Reading a nanobody interface one mutation at a time

The target is an HPt domain-containing protein from Saccharomycetaceae.

Target sequence: MISNIPTEVIDWSILNEIISMDEDDPEFSKMLIRQYIEQVTTTFNDIGNELDTTKDLNKLNSLGHFLKGSSATLGLQRIAWVCERIQNLGKKRSAGLDEGTVKDDQYYLDLIREALKEAKVEFILAKKELHDYYKTDF

Starting nanobody, numbered sequentially along the chain: QVQLVESGGGLVQAGGSLRLSCAASGFTISGNINAWFRRAPGKEREFVAAITGDDDKTFYTDSVKGRFTISRDHAKNTVSLQMNSLRPEDTAVYYCATLVLKEFRIYWGQGTRVTVSA

The predicted pose of the binder on its target:
């Protein structure tokens, strides 16, 4: 992960390693992708519910960490990039250093809500590319 | 701390055999997907073999089918790769990998070098 958002939705060099495992089971990579999509959809809902109810920044940090790691595993690099921001905001860190300045929780919660919206857009784009490759809905 | 440590690499003549071992610590291999990948000099990392599921179902890249066997010992938390009928083109650094399904993350070992001489 670098400071600039990746230009490509999917790093195919990473995803192709997963696809290469389809030797004896041509549906293996599809099954993993469906599991990923289910876990991400659930996690997006959990983030939204947390933002609307308990507002626990440590929980939001953990959910962002999960999304970043799982997305990177499939080469979904733009989603991973956005979710790193959610992870950092849950620890009260933003793009620059906030030296000498402490924001209240609501500042970080508002930024996490914006990042969640961006992550959902990137998720739609990733599903479209996966649909185009596999010729099936996810 | 999650760690995978490969061993068993070395120099072997074509037609020979080696057995690679991968010791996992900090997590259990059971319930996950365990795999071997390799990287030949100047090439990208490629899939070799995987093992998954309650029944230890196995998968192999075409170039190693019939020659390599992946296995795992759930009690010892180890994954193995038996490599028979080795060829010079099998020369590579071999990496143990585990896809931890609960986290949906891949952990990698440091690699062990296999050199197959003519």
């Amino acid at each position: 992960m670098i400071s600039n958002i990746p230009t490509e939705v999917i790093d195919w060099s990473i995803l192709n390693e997963i696809i290469s495992m389809d030797e004896d089971d041509p549906e293996f990579s599809k099954m993993l992708i469906r599991q990923y999509i289910e876990q991400v959809t659930t996690t997006f809902n959990d983030i939204g519910n947390e933002l609307d109810t308990t507002k626990d920044l440590n929980k939001l940090n953990s959910l962002g960490h999960f999304l970043k790691g799982s997305s990177a595993t499939l080469g979904l690099q733009r989603i991973a990039w956005v979710c790193e921001r959610i992870q950092n905001l849950g620890k009260k860190r933003s793009a620059g250093l906030d030296e000498g300045t402490v924001k209240d929780d609501q500042y970080y919660l508002d930024l996490i809500r914006e990042a969640l919206k961006e992550a959902k857009v990137e998720f739609i784009l990733a599903k479209k590319e996966l649909h185009d490759y596999y010729k099936t809905d996810f | 701390q999650v760690q995978l440590v490969e061993s068993g690499g070395g120099l072997v003549q074509a037609g020979g055999s080696l057995r690679l071992s991968c010791a996992a610590s900090g997590f259990t291999i059971s319930g996950n997907i365990n795999a071997w990948f390799r990287r030949a000099p100047g090439k990208e990392r490629e899939f070799v073999a995987a093992i998954t599921g309650d029944d230890d179902k196995t998968f192999y890249t075409d170039s190693v089918k019939g020659r390599f066997t992946i296995s795992r010992d759930h009690a010892k938390n180890t994954v193995s790769l038996q490599m028979n009928s080795l060829r010079p083109e099998d020369t590579a650094v071999y990496y143990c990998a585990t896809l931890v399904l609960k986290e949906f993350r891949i952990y990698w070992g440091q690699g062990t070098r296999v050199t197959v001489s003519a």

All structures and effects on binding described here come from computation, and none has been measured in the lab.

Q: What does F104->L do in the nanobody's CDR3 loop? The phenylalanine lies against target residues L32, Y36, S70, T73 and L74, and it makes a backbone hydrogen bond to T73.

A: The design ranks lower than the start, which remains the working design. The leucine variant cannot be placed reliably on the target, so its contacts are unknown. Leucine keeps the position hydrophobic, which suggests that shape matters here as well as oiliness.

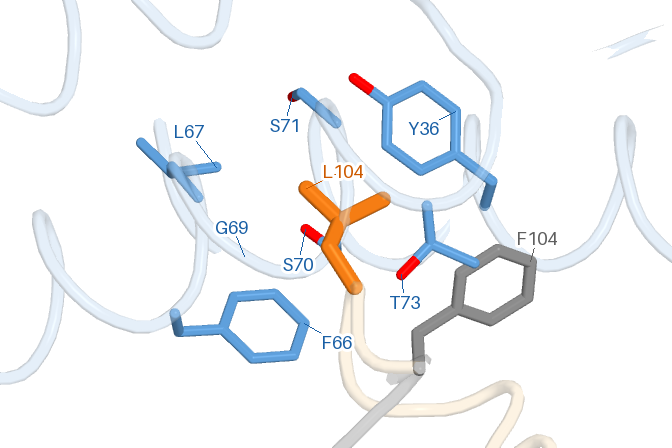
F104->L is overlaid on the earlier pose, with the old side chain in gray, the new one in orange and target residues including Y36, S70 and T73 in blue. Throughout, dashed lines are the polar contacts of just the one model drawn; the text follows the consensus of the predictions, so the two can differ.

Q: Two positions along CDR3, I106 rests against the target's T73. How does I106->T fare?

A: It ranks far lower, and isoleucine stays. The prediction settles on no dependable arrangement of the two proteins. Threonine branches like isoleucine but is smaller and carries a hydroxyl, so a plausible cost is the loss of nonpolar surface next to the target.

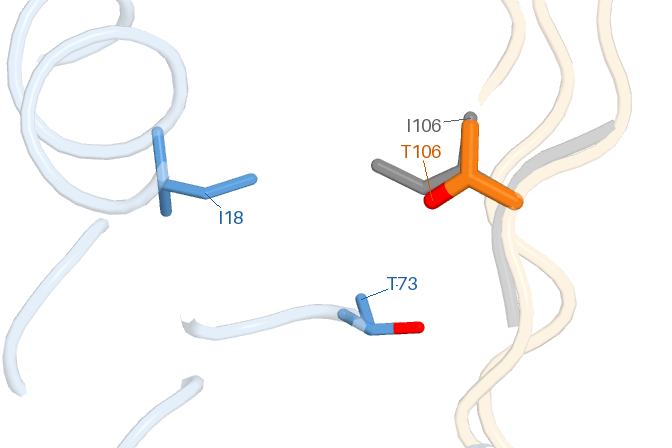
I106->T is overlaid on the earlier pose beside target residues I18 and T73.

Q: In CDR2, T52 makes no consistent contact with the target. What comes of T52->K?

A: This design ranks higher and becomes the working design. The lysine donates a hydrogen bond to the backbone of target M21 and lies against target F28. The likely advantage is reach. Lysine can span a gap that threonine cannot, offering a hydrocarbon stem to an aromatic ring and an amino group to a backbone oxygen.

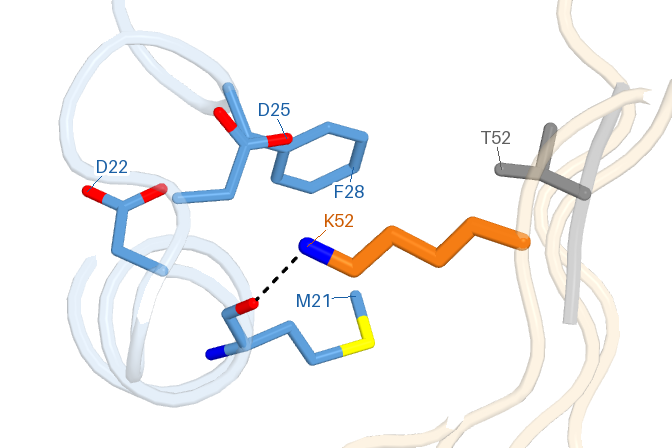
T52->K is shown with target residues M21, D22, D25 and F28.

Q: With the binder's K52 now touching target F28 and the backbone of M21, what is the effect of K52->V?

A: The valine design ranks far lower, so lysine is kept. Its position on the target is too uncertain to read contacts from. Valine is short, like the original threonine, and its side chain cannot form a hydrogen bond, so it probably gives up what the lysine provides.

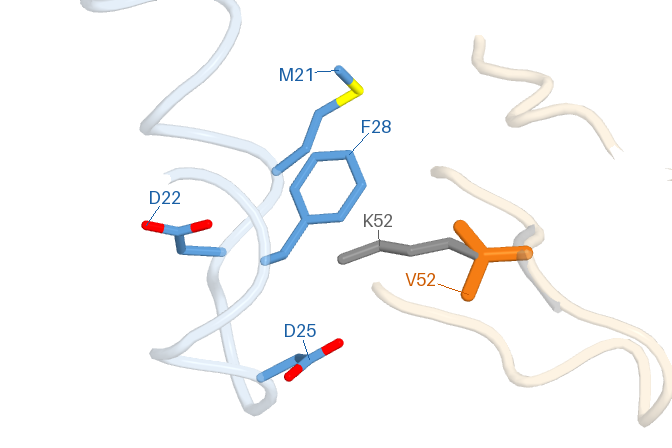
K52->V is overlaid on the earlier pose near target residues M21, D22, D25 and F28.

Q: In the working design, R105 of CDR3 sits against target G69 and forms hydrogen bonds with both the side chain and the backbone of target H65. What happens with R105->Q?

A: Glutamine ranks lower and is not carried forward. It still meets G69, but the hydrogen bonds to H65 are gone. Although glutamine is polar, it is shorter and uncharged, and it may be unable to cover this stretch of helix as arginine does.

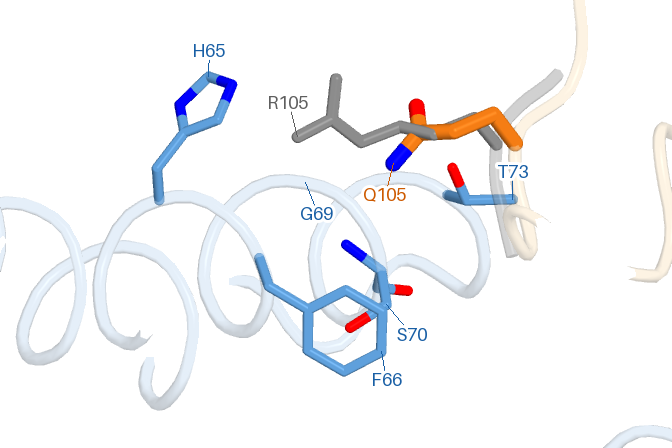
R105->Q is shown with target residues H65, F66, G69, S70 and T73.

Q: How does R105->Y compare, putting an aromatic ring where the arginine meets target H65 and G69?

A: It ranks far lower, and R105 stays. No trustworthy placement emerges for this variant. Because glycine has no side chain, a residue lying over G69 comes close to the helix backbone, and a rigid ring may adapt to that surface less easily than a flexible arginine.

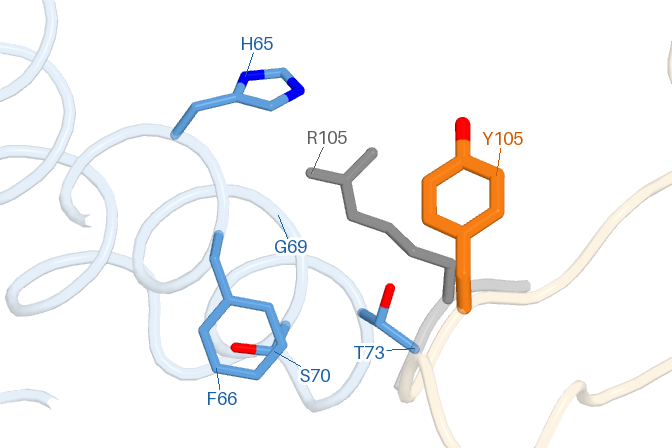
R105->Y appears alongside target residues H65, F66, G69, S70 and T73.

Q: Earlier in CDR3, L99 touches the target's L32. What does L99->W do?

A: The result ranks far lower than the working design, which keeps its leucine. The modelled complex is too doubtful to show what tryptophan touches. Crowding is a reasonable guess, since the large double ring may not fit a space that suits leucine, or may reshape the loop.

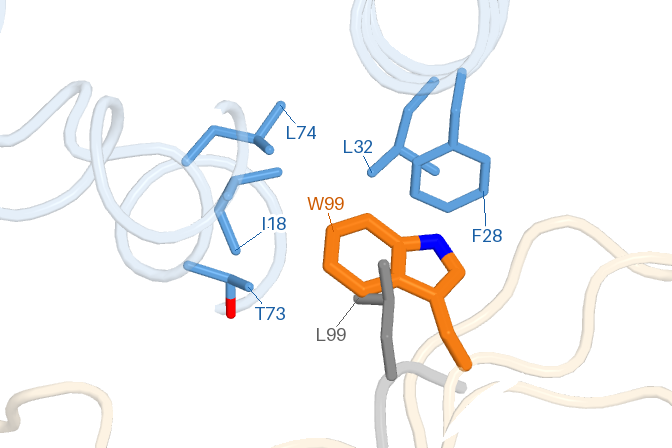
L99->W is shown among target residues I18, F28, L32, T73 and L74.

Q: The binder's I106 still rests on target T73. What about I106->L, which keeps the same atoms and moves the branch point?

A: Leucine ranks higher and joins the working design. Its contact with T73 is now a backbone hydrogen bond in place of side-chain packing. Elsewhere, binder D62 comes near the like-charged target D24, a possible cost that does not cancel the gain. Moving the branch away from the main chain may let the loop settle better against the helix, while keeping the nonpolar bulk that threonine lacks.

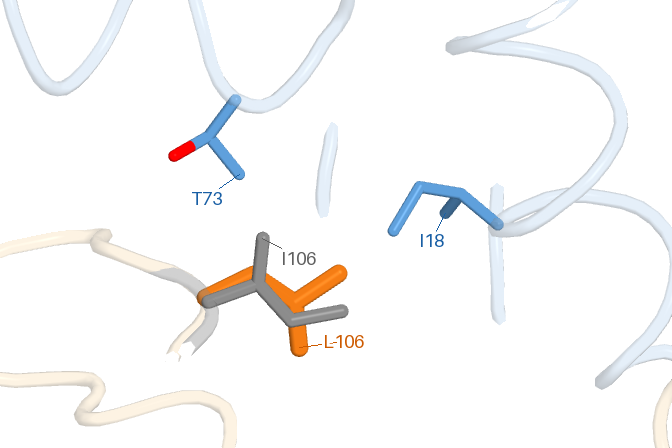
I106->L is shown next to target residues I18 and T73.

Q: In this working design, binder F104 contacts target L32, Y36, S70, T73 and L74, with its backbone hydrogen bond to T73 intact. Where does F104->I land?

A: It ranks higher, and the mutation is carried forward. Isoleucine keeps the hydrogen bond and the contacts with L32, Y36, S70 and L74, and it trades packing against T73 for target Q35 and Q39. Other binder residues adjust too: L99 reaches target F28, L101 gains a backbone hydrogen bond to Q35, and L106 leans on T73, while K52 loses touch with F28.

The compact side chain may allow the whole loop to seat differently. Leucine is the same size and ranks lower at this position, so branching could be what separates them. That comparison is imperfect, however, because the leucine design has neither K52 nor L106.

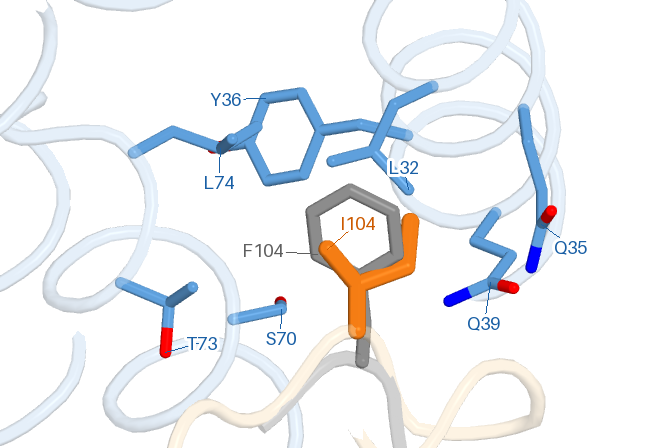
F104->I is shown with target residues L32, Q35, Y36, Q39, S70, T73 and L74.

Q: At this stage, the only steady partner of binder R105 is target G69. What follows from R105->H?

A: The histidine design ranks lower, leaving arginine in place. Histidine also lies against G69, so the contacts do not explain the difference. Arginine's greater length or more dependable positive charge may contribute.

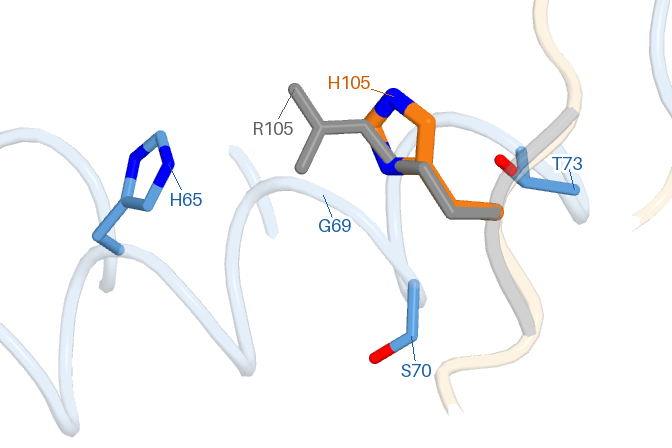
R105->H appears with target residues H65, G69, S70 and T73.

Q: In CDR1, A35 only grazes the target's M21. How does A35->S turn out?

A: Serine ranks lower, and alanine is retained. The contact with M21 remains just as marginal and offers no clear cause. One possibility is that a hydroxyl beside a nonpolar methionine loses access to water without finding a hydrogen bond in return.

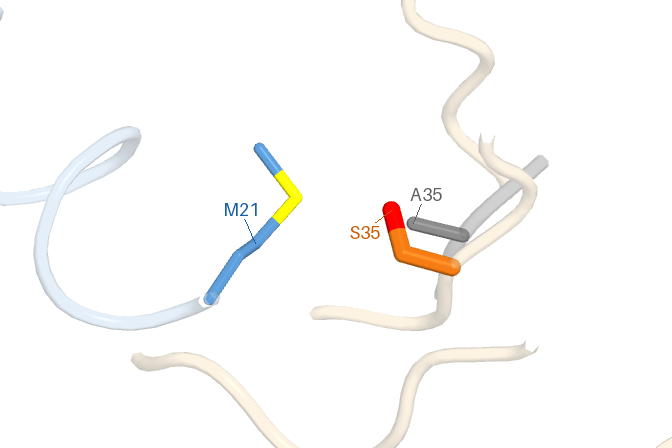
A35->S is shown beside target residue M21.

Q: What is the effect of R105->G, which removes the binder side chain that covers target G69?

A: This design ranks far lower, so R105 stays again. The prediction leaves its binding geometry unresolved. Glycine takes away a contact surface and also frees the backbone, which may unsettle the neighboring I104 and L106, both hydrogen bonded to target T73 in the working design.

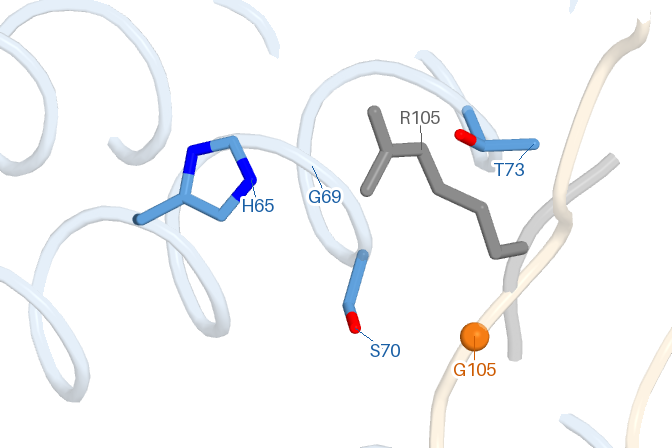
R105->G is shown with target residues H65, G69, S70 and T73.

Q: Binder K52 now forms a salt bridge with target D25. How does K52->V play out in this setting, with I104 and L106 present?

A: Once more it ranks far lower, and lysine is kept. Valine finds no lasting partner on the target, and the binder's framework residue W108 loses its contact with target E17. A short, neutral side chain cannot replace the salt bridge, and the change at W108 suggests that position 52 also helps set how the nanobody sits.

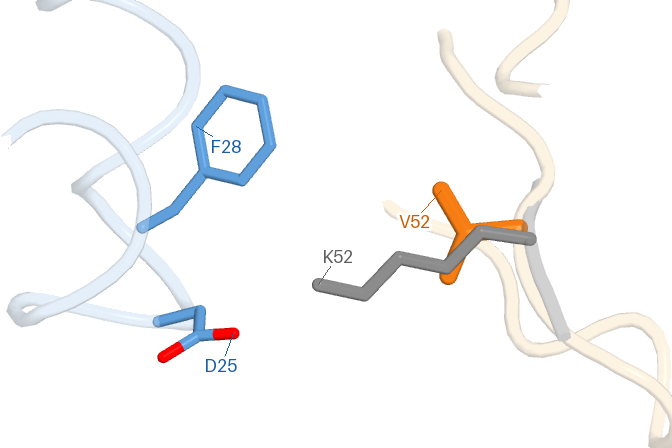
K52->V appears beside target residues D25 and F28.

Q: I33 in CDR1 lies against the target's F28. What happens when I33->V shortens it by one carbon?

A: The valine design ranks higher and takes over as the working design. V33 still touches F28, binder K52 regains its own contact with that ring, and binder D62 adds a backbone hydrogen bond to target E23. Trimming the side chain may make room for its neighbors to approach while preserving the hydrophobic contact.

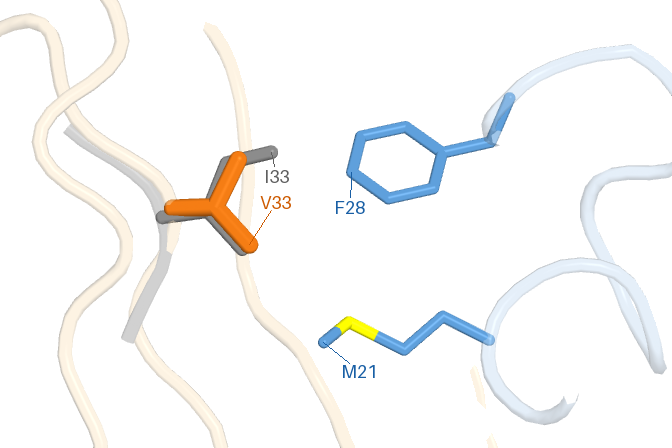
I33->V is shown with target residues M21 and F28.

Q: Binder K52 both pairs with target D25 and rests on target F28. What does reversing its charge with K52->E do?

A: Glutamate ranks lower and is not adopted. The salt bridge disappears, and only a glancing contact with F28 remains. The binder's framework also loses hydrogen bonds, from Y60 to target D24 and from T61 and D62 to target E23. Repulsion from the target's acidic run of E23, D24 and D25 is a likely cause. Charge is probably not the whole story, since neutral valine falls further behind in its own comparisons, and length may matter too.

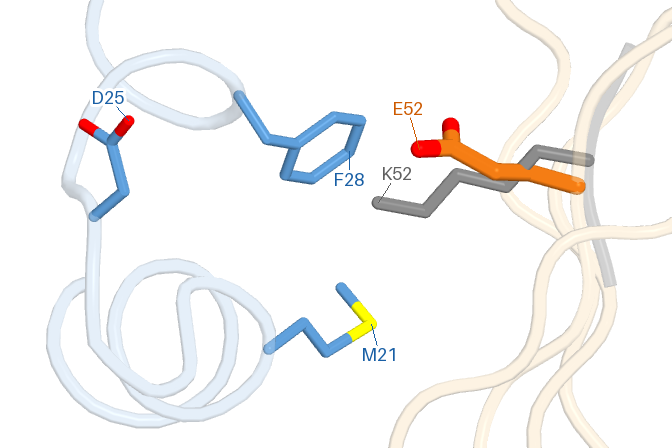
K52->E is shown with target residues M21, D25 and F28.

The best design overall carries I33->V/T52->K/F104->I/I106->L. It ranks far higher than the start, and its interface is predicted with confidence.

Final sequence: QVQLVESGGGLVQAGGSLRLSCAASGFTISGNVNAWFRRAPGKEREFVAAIKGDDDKTFYTDSVKGRFTISRDHAKNTVSLQMNSLRPEDTAVYYCATLVLKEIRLYWGQGTRVTVSA

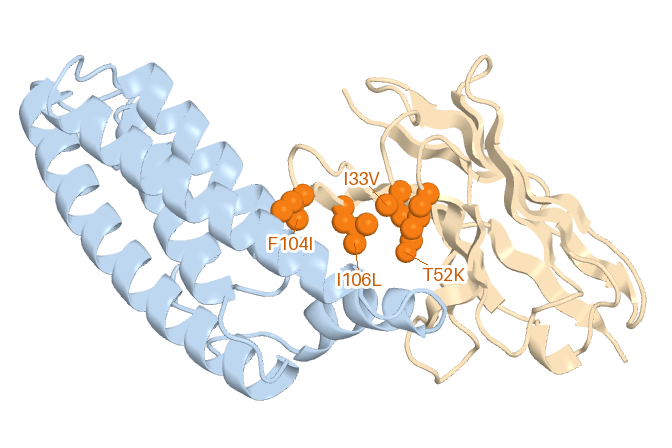
The whole final complex is shown with the target in pale blue, the binder in pale orange and the side chains that differ from the start as orange spheres.

The predictions favor a binder whose CDR3 fits the target's helices with medium-sized aliphatic side chains. Binder I104 is central, touching target L32, Q35, Y36, S70 and L74, while binder L99 covers target F28 and L32. Leucine is preferred at binder position 106, which joins position 104 in making backbone hydrogen bonds to target T73. Between them, arginine at 105 lies over target G69 and outranks every replacement tried.

Near the target's acidic stretch, the predictions favor a long, positive side chain at binder position 52, where lysine reaches both D25 and F28 on the target. Small nonpolar residues suit CDR1, with valine at 33 and alanine at 35. The rest of the modelled interface is not tested by mutation: binder F37 and F47 cover target M21, binder F59 lies along target D24 and D25, and binder R45 and K65 form salt bridges with target E17 and D24, respectively.

For predicted binding, the choices to avoid in the nanobody are a short or acidic residue at 52, tryptophan at 99, serine at 35, threonine at 106, and the loss of arginine at 105, especially to tyrosine or glycine. Leucine at 104 also ranks lower in the one setting where it is tried. Even leucine and isoleucine are worth comparing position by position, since the predictions favor isoleucine at 104 and leucine at 106.